Side-chain swaps in a minibinder for an AMP-dependent synthetase/ligase

The target is a eukaryotic AMP-dependent synthetase/ligase domain-containing protein, or possibly one domain of it. Its site is mostly loops and helix, mixing hydrophobic side chains with lysines and glutamates.

Target sequence: DVGVWLPDGRLKIIDRKKNIFKLSQGEYVAPEKIELVIKGSVYVNQPFVYGDSLHSVLVGIVVPEEAELKTLAASLGVAGSFEELCANAKVVVDAVQKDIVAVSKKGGLYGFETVRALSLHPEPFTVENDLMTPTFKLKRNEVKKAFLKEIDARRSVSW

Starting binder, 84 residues: SAYRERLEEVARNFLEDDGVDPAFVERLLRGERPDLSPEALLKLGASEEMARSFPRFYDERQRAKLVRRFARQLKQFLRLERRQ

Folding the sequences together gives this model.
Amino acid sequence: DVGVWLPDGRLKIIDRKKNIFKLSQGEYVAPEKIELVIKGSVYVNQPFVYGDSLHSVLVGIVVPEEAELKTLAASLGVAGSFEELCANAKVVVDAVQKDIVAVSKKGGLYGFETVRALSLHPEPFTVENDLMTPTFKLKRNEVKKAFLKEIDARRSVSW
Amino acid sequence: SAYRERLEEVARNFLEDDGVDPAFVERLLRGERPDLSPEALLKLGASEEMARSFPRFYDERQRAKLVRRFARQLKQFLRLERRQ
């Protein structure tokens, strides 16, 4: 990223062309913008948004906030470990999906910028599992490789 | 020093990753509560990402989330530094 400090000390990001991709309908998407917006959901700890020119939908791989997810699950009458909730609790996943859509709308994202294919994962992205750099930047290519099957599965469903 | 440079870079990346402007933190520490609607921020030259994420800092639940995230990252950074 390229940025410049404004006179009042705020940062303006001038160049966010890294990682931009094009969807099959021709729209360009900046995944980091979308990721920042969906962090507005209390349920989202670490997001990874992916798309390409072969598909019309964005996939979101999300590591949830564990305490918030468990509270949500309890309110929906769903029991399970954090791992079980991420893997098997459709009602919980759908609730998080609904919240992400709401946050996306509030954040000014267009429909094509809204993540509608969601997969929850309990394992955080860390320096130790090589999904983040030692300075805590996401290794996007490594995350894509790690979740390729989940990304492909979520994109195979018609929207 | 190398340690200080690494800490500063990690802190900057954390702030940027959550859309936190360092000047905003300074203003909050002074007790200021400016108009931070997305529209006002965009008029002042903030990026779209910053403008959209900025209201999170007035919501107590969202502030608690940011504190927890920062604490988790800081703990990991300190643990990794001890291994060196």

All structures and binding effects here, however plausible, are computed rather than measured. Each step alters the incumbent, the best design so far. Residues belong to the binder unless marked as the target's.

Step 1. Q76, in helix 5, touches target T126 and F136 and hydrogen-bonds to the backbone of target V127. What does Q76E do?

Prediction: The design ranks better and becomes the incumbent. E76 keeps those contacts, packs against target V127 and adds a backbone hydrogen bond to target E128. A carboxylate probably suits this loop's backbone amides.

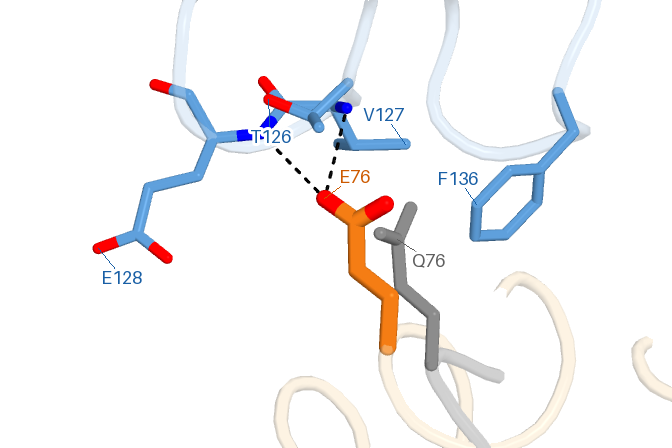
Q76E beside target T126, V127, E128 and F136, with the old side chain gray, the new orange and the target's blue. These views use one predicted model apiece and draw its polar contacts as dashes; the text counts only contacts that most of the models share.

Step 2. R6, in helix 1, has no lasting target contact. Does R6M matter?

Prediction: A weaker binder is expected, with no reliable placement on the target. The contacts do not explain why.

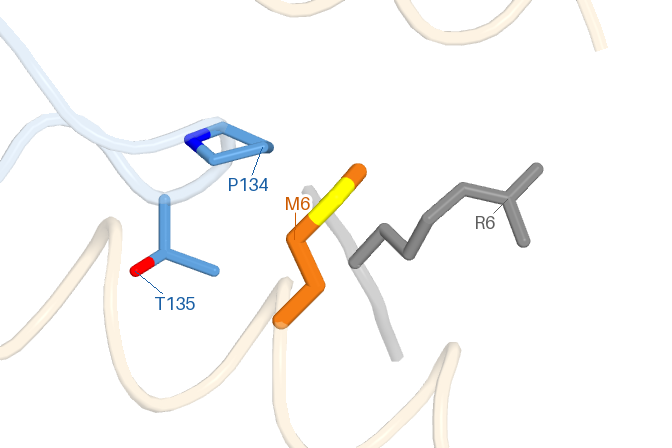
R6M, overlaid on the earlier pose, near target P134 and T135.

Step 3. E9 and N13 contact target T135, R61 forms a salt bridge with target E68, and L80 rests on target V127. How do E9N, N13D, R61Q and L80A fare together?

Prediction: They rank far worse, leaving the binding mode uncertain. Several contacts may weaken at once, so no single swap takes the blame.

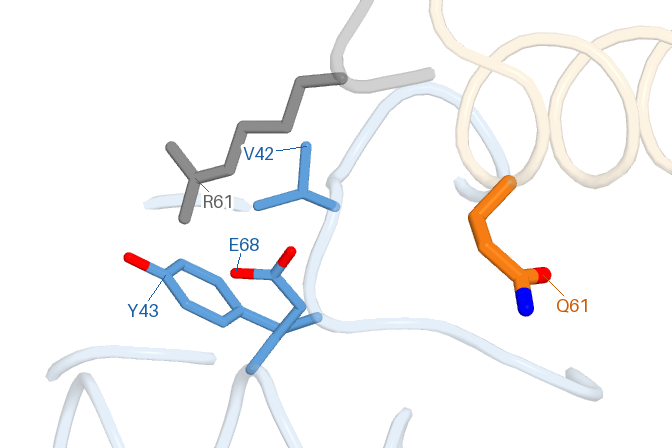
R61Q, overlaid on the earlier pose, near target V42, Y43 and E68.

Step 4. D18 pairs with target K39, D21 touches target W5, R52 has no steady partner, and E76 bonds to the target's loop backbone. What follows from D18E, D21V, R52H and E76W?

Prediction: This is expected to be a far weaker binder, and it cannot be placed confidently. Tryptophan cannot accept glutamate's hydrogen bonds, which is one possible cause.

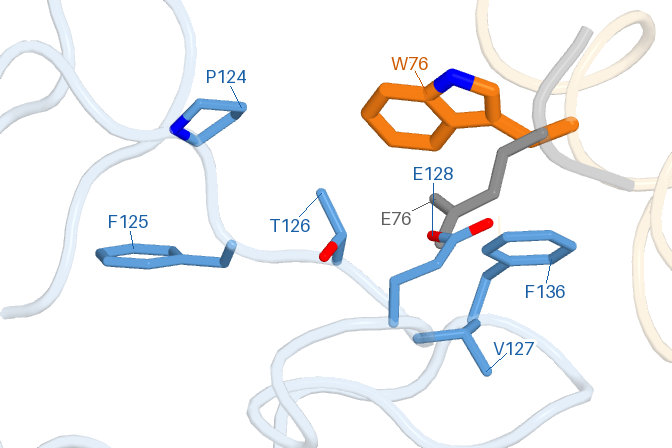
E76W among target P124, F125, T126, V127, E128 and F136.

Step 5. D18 pairs with target K39, R56 grazes target G40, F57 lacks a steady contact, and Q73 lies against target F136. What about D18N, R56E, F57Q and Q73T?

Prediction: The set ranks better, and all four swaps carry forward. N18 loses the salt bridge, E56 and Q57 hold no partner, and T73 stays on target F136. The binder shifts and D17 pairs with target K137, so the benefit may come from the new seating.

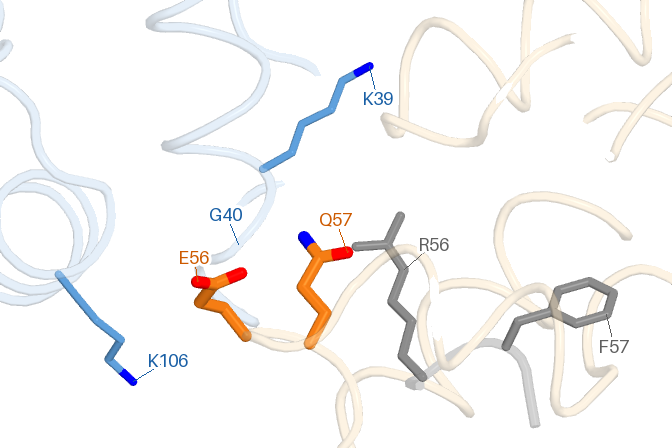
F57Q and R56E near target K39, G40 and K106, with the old binder overlaid on the new pose.

Step 6. D21, in a loop, now has no steady partner on the target. What does D21S change?

Prediction: The rank is about the same, and the incumbent stays. S21 also makes no lasting contact, although a shift brings E76 against target T126 and V127.

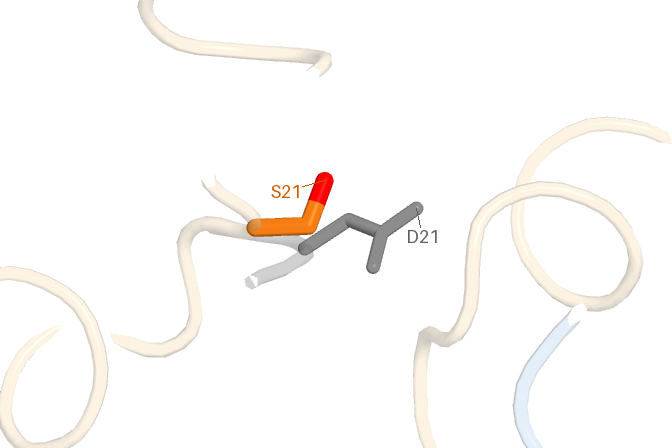
D21S, with no target residue close enough to draw.

Step 7. D17, in helix 1, has a backbone hydrogen bond to target K39 and a salt bridge to target K137. How does D17I fare?

Prediction: It ranks far worse, with no dependable pose. Isoleucine cannot pair with lysine, so the lost charge is a likely cause.

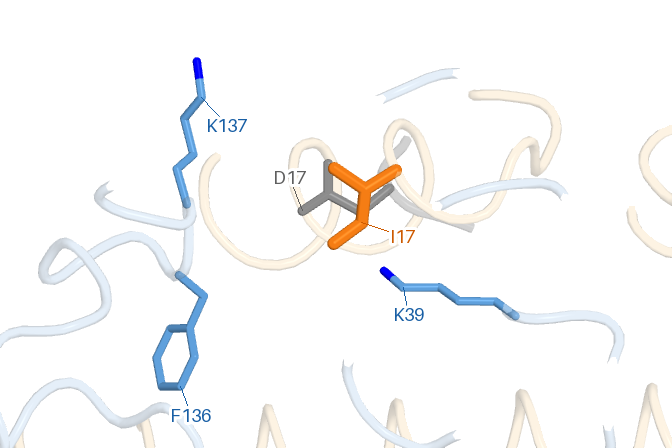
D17I near target K39, F136 and K137.

Step 8. V10 and F77 touch target F136, while R69 and R72 both engage target N45 and E65. What happens with V10I, R69K, R72E and F77Y?

Prediction: The variant is expected to be a weaker binder. In a shifted pose, I10, K69 and Y77 keep those partners, but E72 loses both. Repulsion from target E65 may contribute.

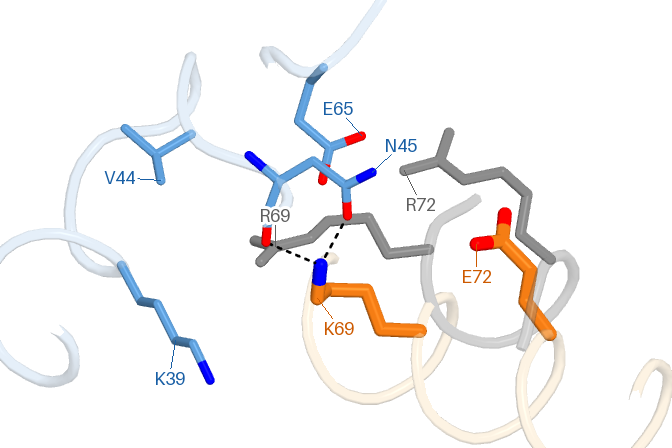
R69K and R72E near target K39, V44, N45 and E65.

Step 9. F77, in helix 5, leans on target F136. What does F77Y do alone?

Prediction: It ranks far worse, and its placement is uncertain. The hydroxyl may fit poorly at this hydrophobic contact. Yet Y77 packs there in step 8, so its cost seems to depend on the surrounding residues.

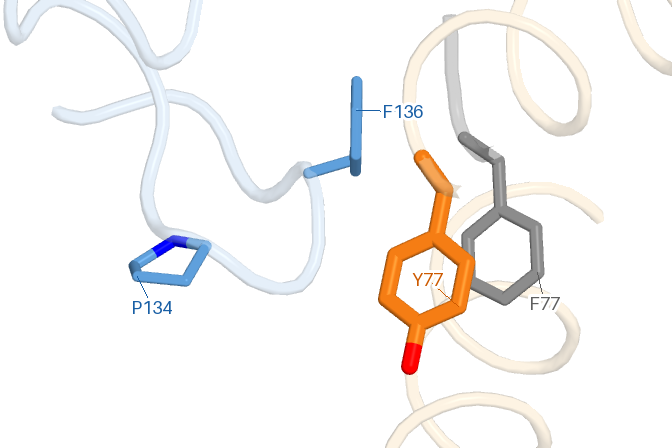
F77Y beside target P134 and F136.

Step 10. V10 touches target T135 and F136, Q57 has no steady partner, R72 engages target N45 and E65, and L80 meets target V127 and E128. Where do V10N, Q57S, R72S and L80V lead?

Prediction: A far weaker binder is expected, and no convincing pose emerges. Reduced hydrophobic packing and a lost salt bridge are both plausible causes.

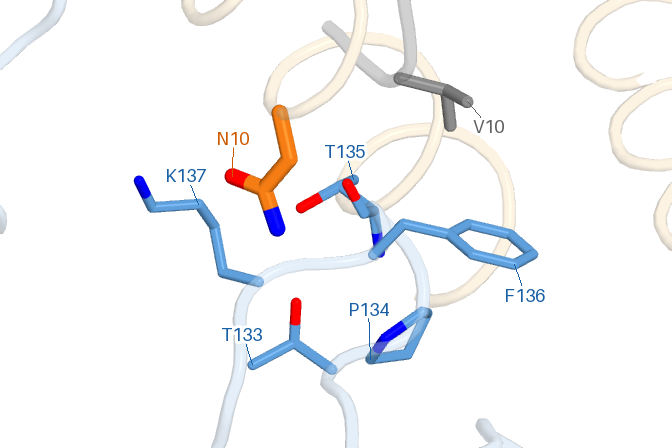
V10N, overlaid on the earlier pose, beside target T133 through K137.

Step 11. R79, in helix 5, forms a salt bridge with target E128. What is the effect of R79N?

Prediction: The rank hardly moves, so R79 stays. The bridge disappears while E76 gains contacts with target T126 and V127, suggesting that it is either dispensable or compensated for.

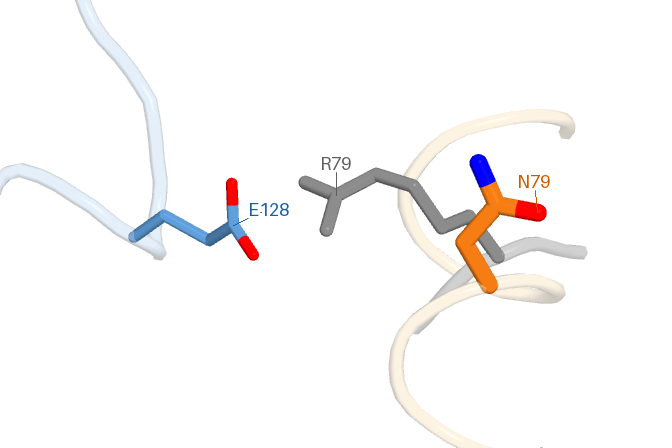
R79N near target E128.

Step 12. F54 sits in a loop without lasting target contact. Does F54A matter?

Prediction: It ranks better and joins the incumbent. A54 has no partner either, but the binder shifts and E76 regains target T126 and V127. Those same gains bring no benefit in steps 6 and 11, so contacts alone do not explain this result.

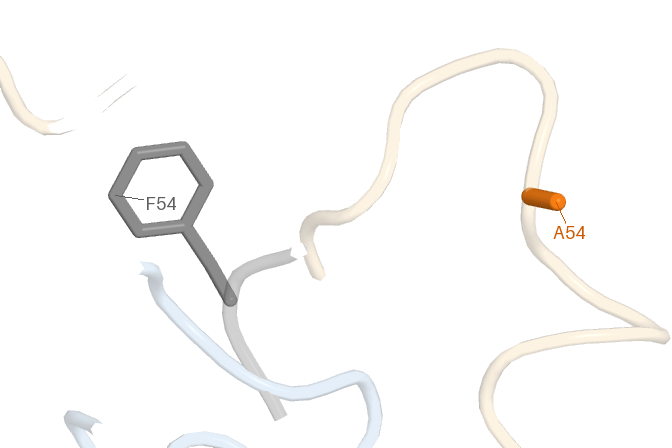
F54A, with the old binder overlaid on the new pose and no target residue close enough to draw.

Step 13. D17 pairs with target K137, E76 bonds to the backbone of target V127 and E128, and R79 pairs with target E128. How do D17T, E76L and R79Y fare?

Prediction: The combination ranks worse. T17 keeps its backbone bond to target K39 and L76 touches target F136, but both salt bridges and the E76 hydrogen bonds vanish. These losses probably outweigh new contacts from Q57 and Y58.

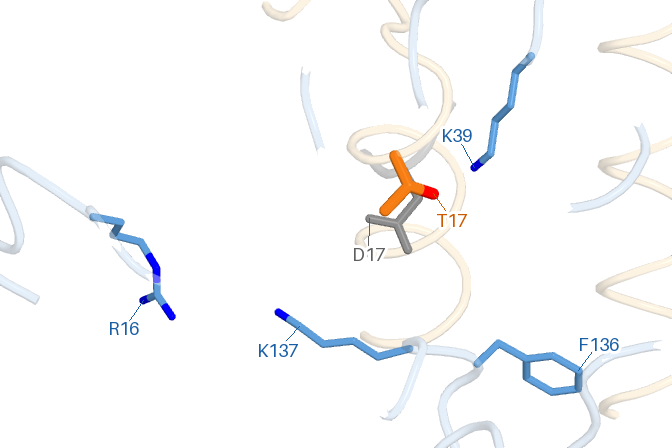
D17T near target R16, K39, F136 and K137.

Step 14. In helix 4, A46 has no steady partner and M50 touches target P7; in helix 5, K65 bonds to the backbone of target G40. What do A46L, M50L and K65L bring?

Prediction: The result is expected to be a stronger binder and becomes the incumbent. L46 and L50 make no lasting target contact, while L65 settles against target V42 and E65. In the shifted pose, Y58 meets target G40 and R69 pairs with target E65. Hydrophobic packing by L65 may help, though its effect is not isolated.

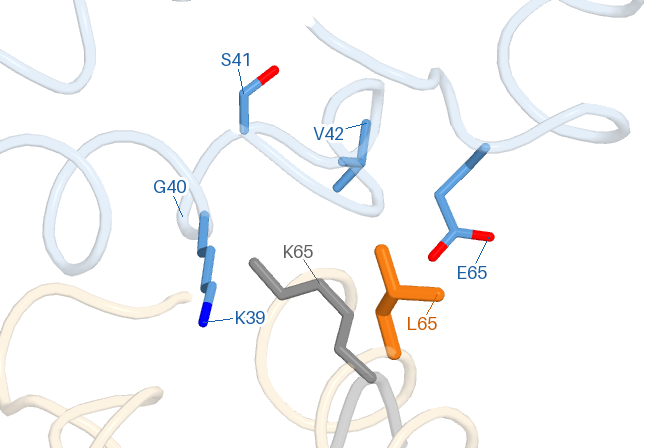
K65L near target K39, G40, S41, V42 and E65.

Step 15. E9 touches target T135, E16 grazes target L36, L65 rests on target V42 and E65, and R83 lacks a steady partner. What comes of E9M, E16Q, L65W and R83K?

Prediction: This design ranks worse. M9 keeps its contact and Q16 has none, while W65 also reaches target E68 and K83 pairs with target E128. The contacts give no clear reason, though tryptophan may be too bulky here.

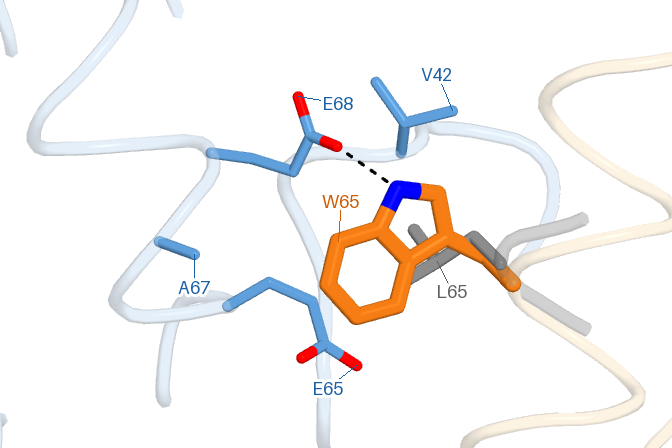
L65W near target V42, E65, A67 and E68.

The best design comes from step 14 and ranks far better than the start, with a confidently predicted interface. It carries D18N, A46L, M50L, F54A, R56E, F57Q, K65L, Q73T and Q76E.

Final sequence: SAYRERLEEVARNFLEDNGVDPAFVERLLRGERPDLSPEALLKLGLSEELARSAPEQYDERQRALLVRRFARTLKEFLRLERRQ

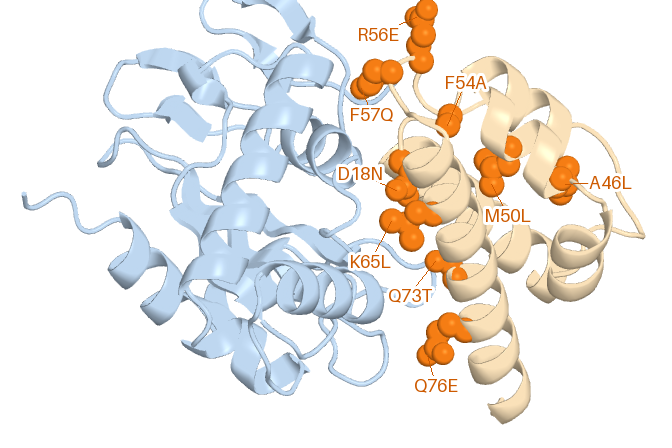
The final complex, with the target pale blue, the binder pale orange and side chains that differ from the start as orange spheres.

The predictions favor a binder that surrounds target F136 with hydrophobic V10, F77 and L80, alongside the small T73. Polar contacts flank this patch: N13 bonds to target T135, and acidic D17 pairs with target K137. Glutamate is preferred at 76, although its backbone bonds vary with the pose.

Across the site, the favored design puts leucine at 65 against target V42 and arginines at 69 and 72 against target E65, while R79 appears optional. Away from the interface, alanine is preferred to phenylalanine at 54. Single swaps argue against D17I, F77Y and R6M. Grouped swaps suggest, less firmly, avoiding a polar residue at 10, loss of the positive charge at 72, tryptophan at 65 and large hydrophobic side chains at 76.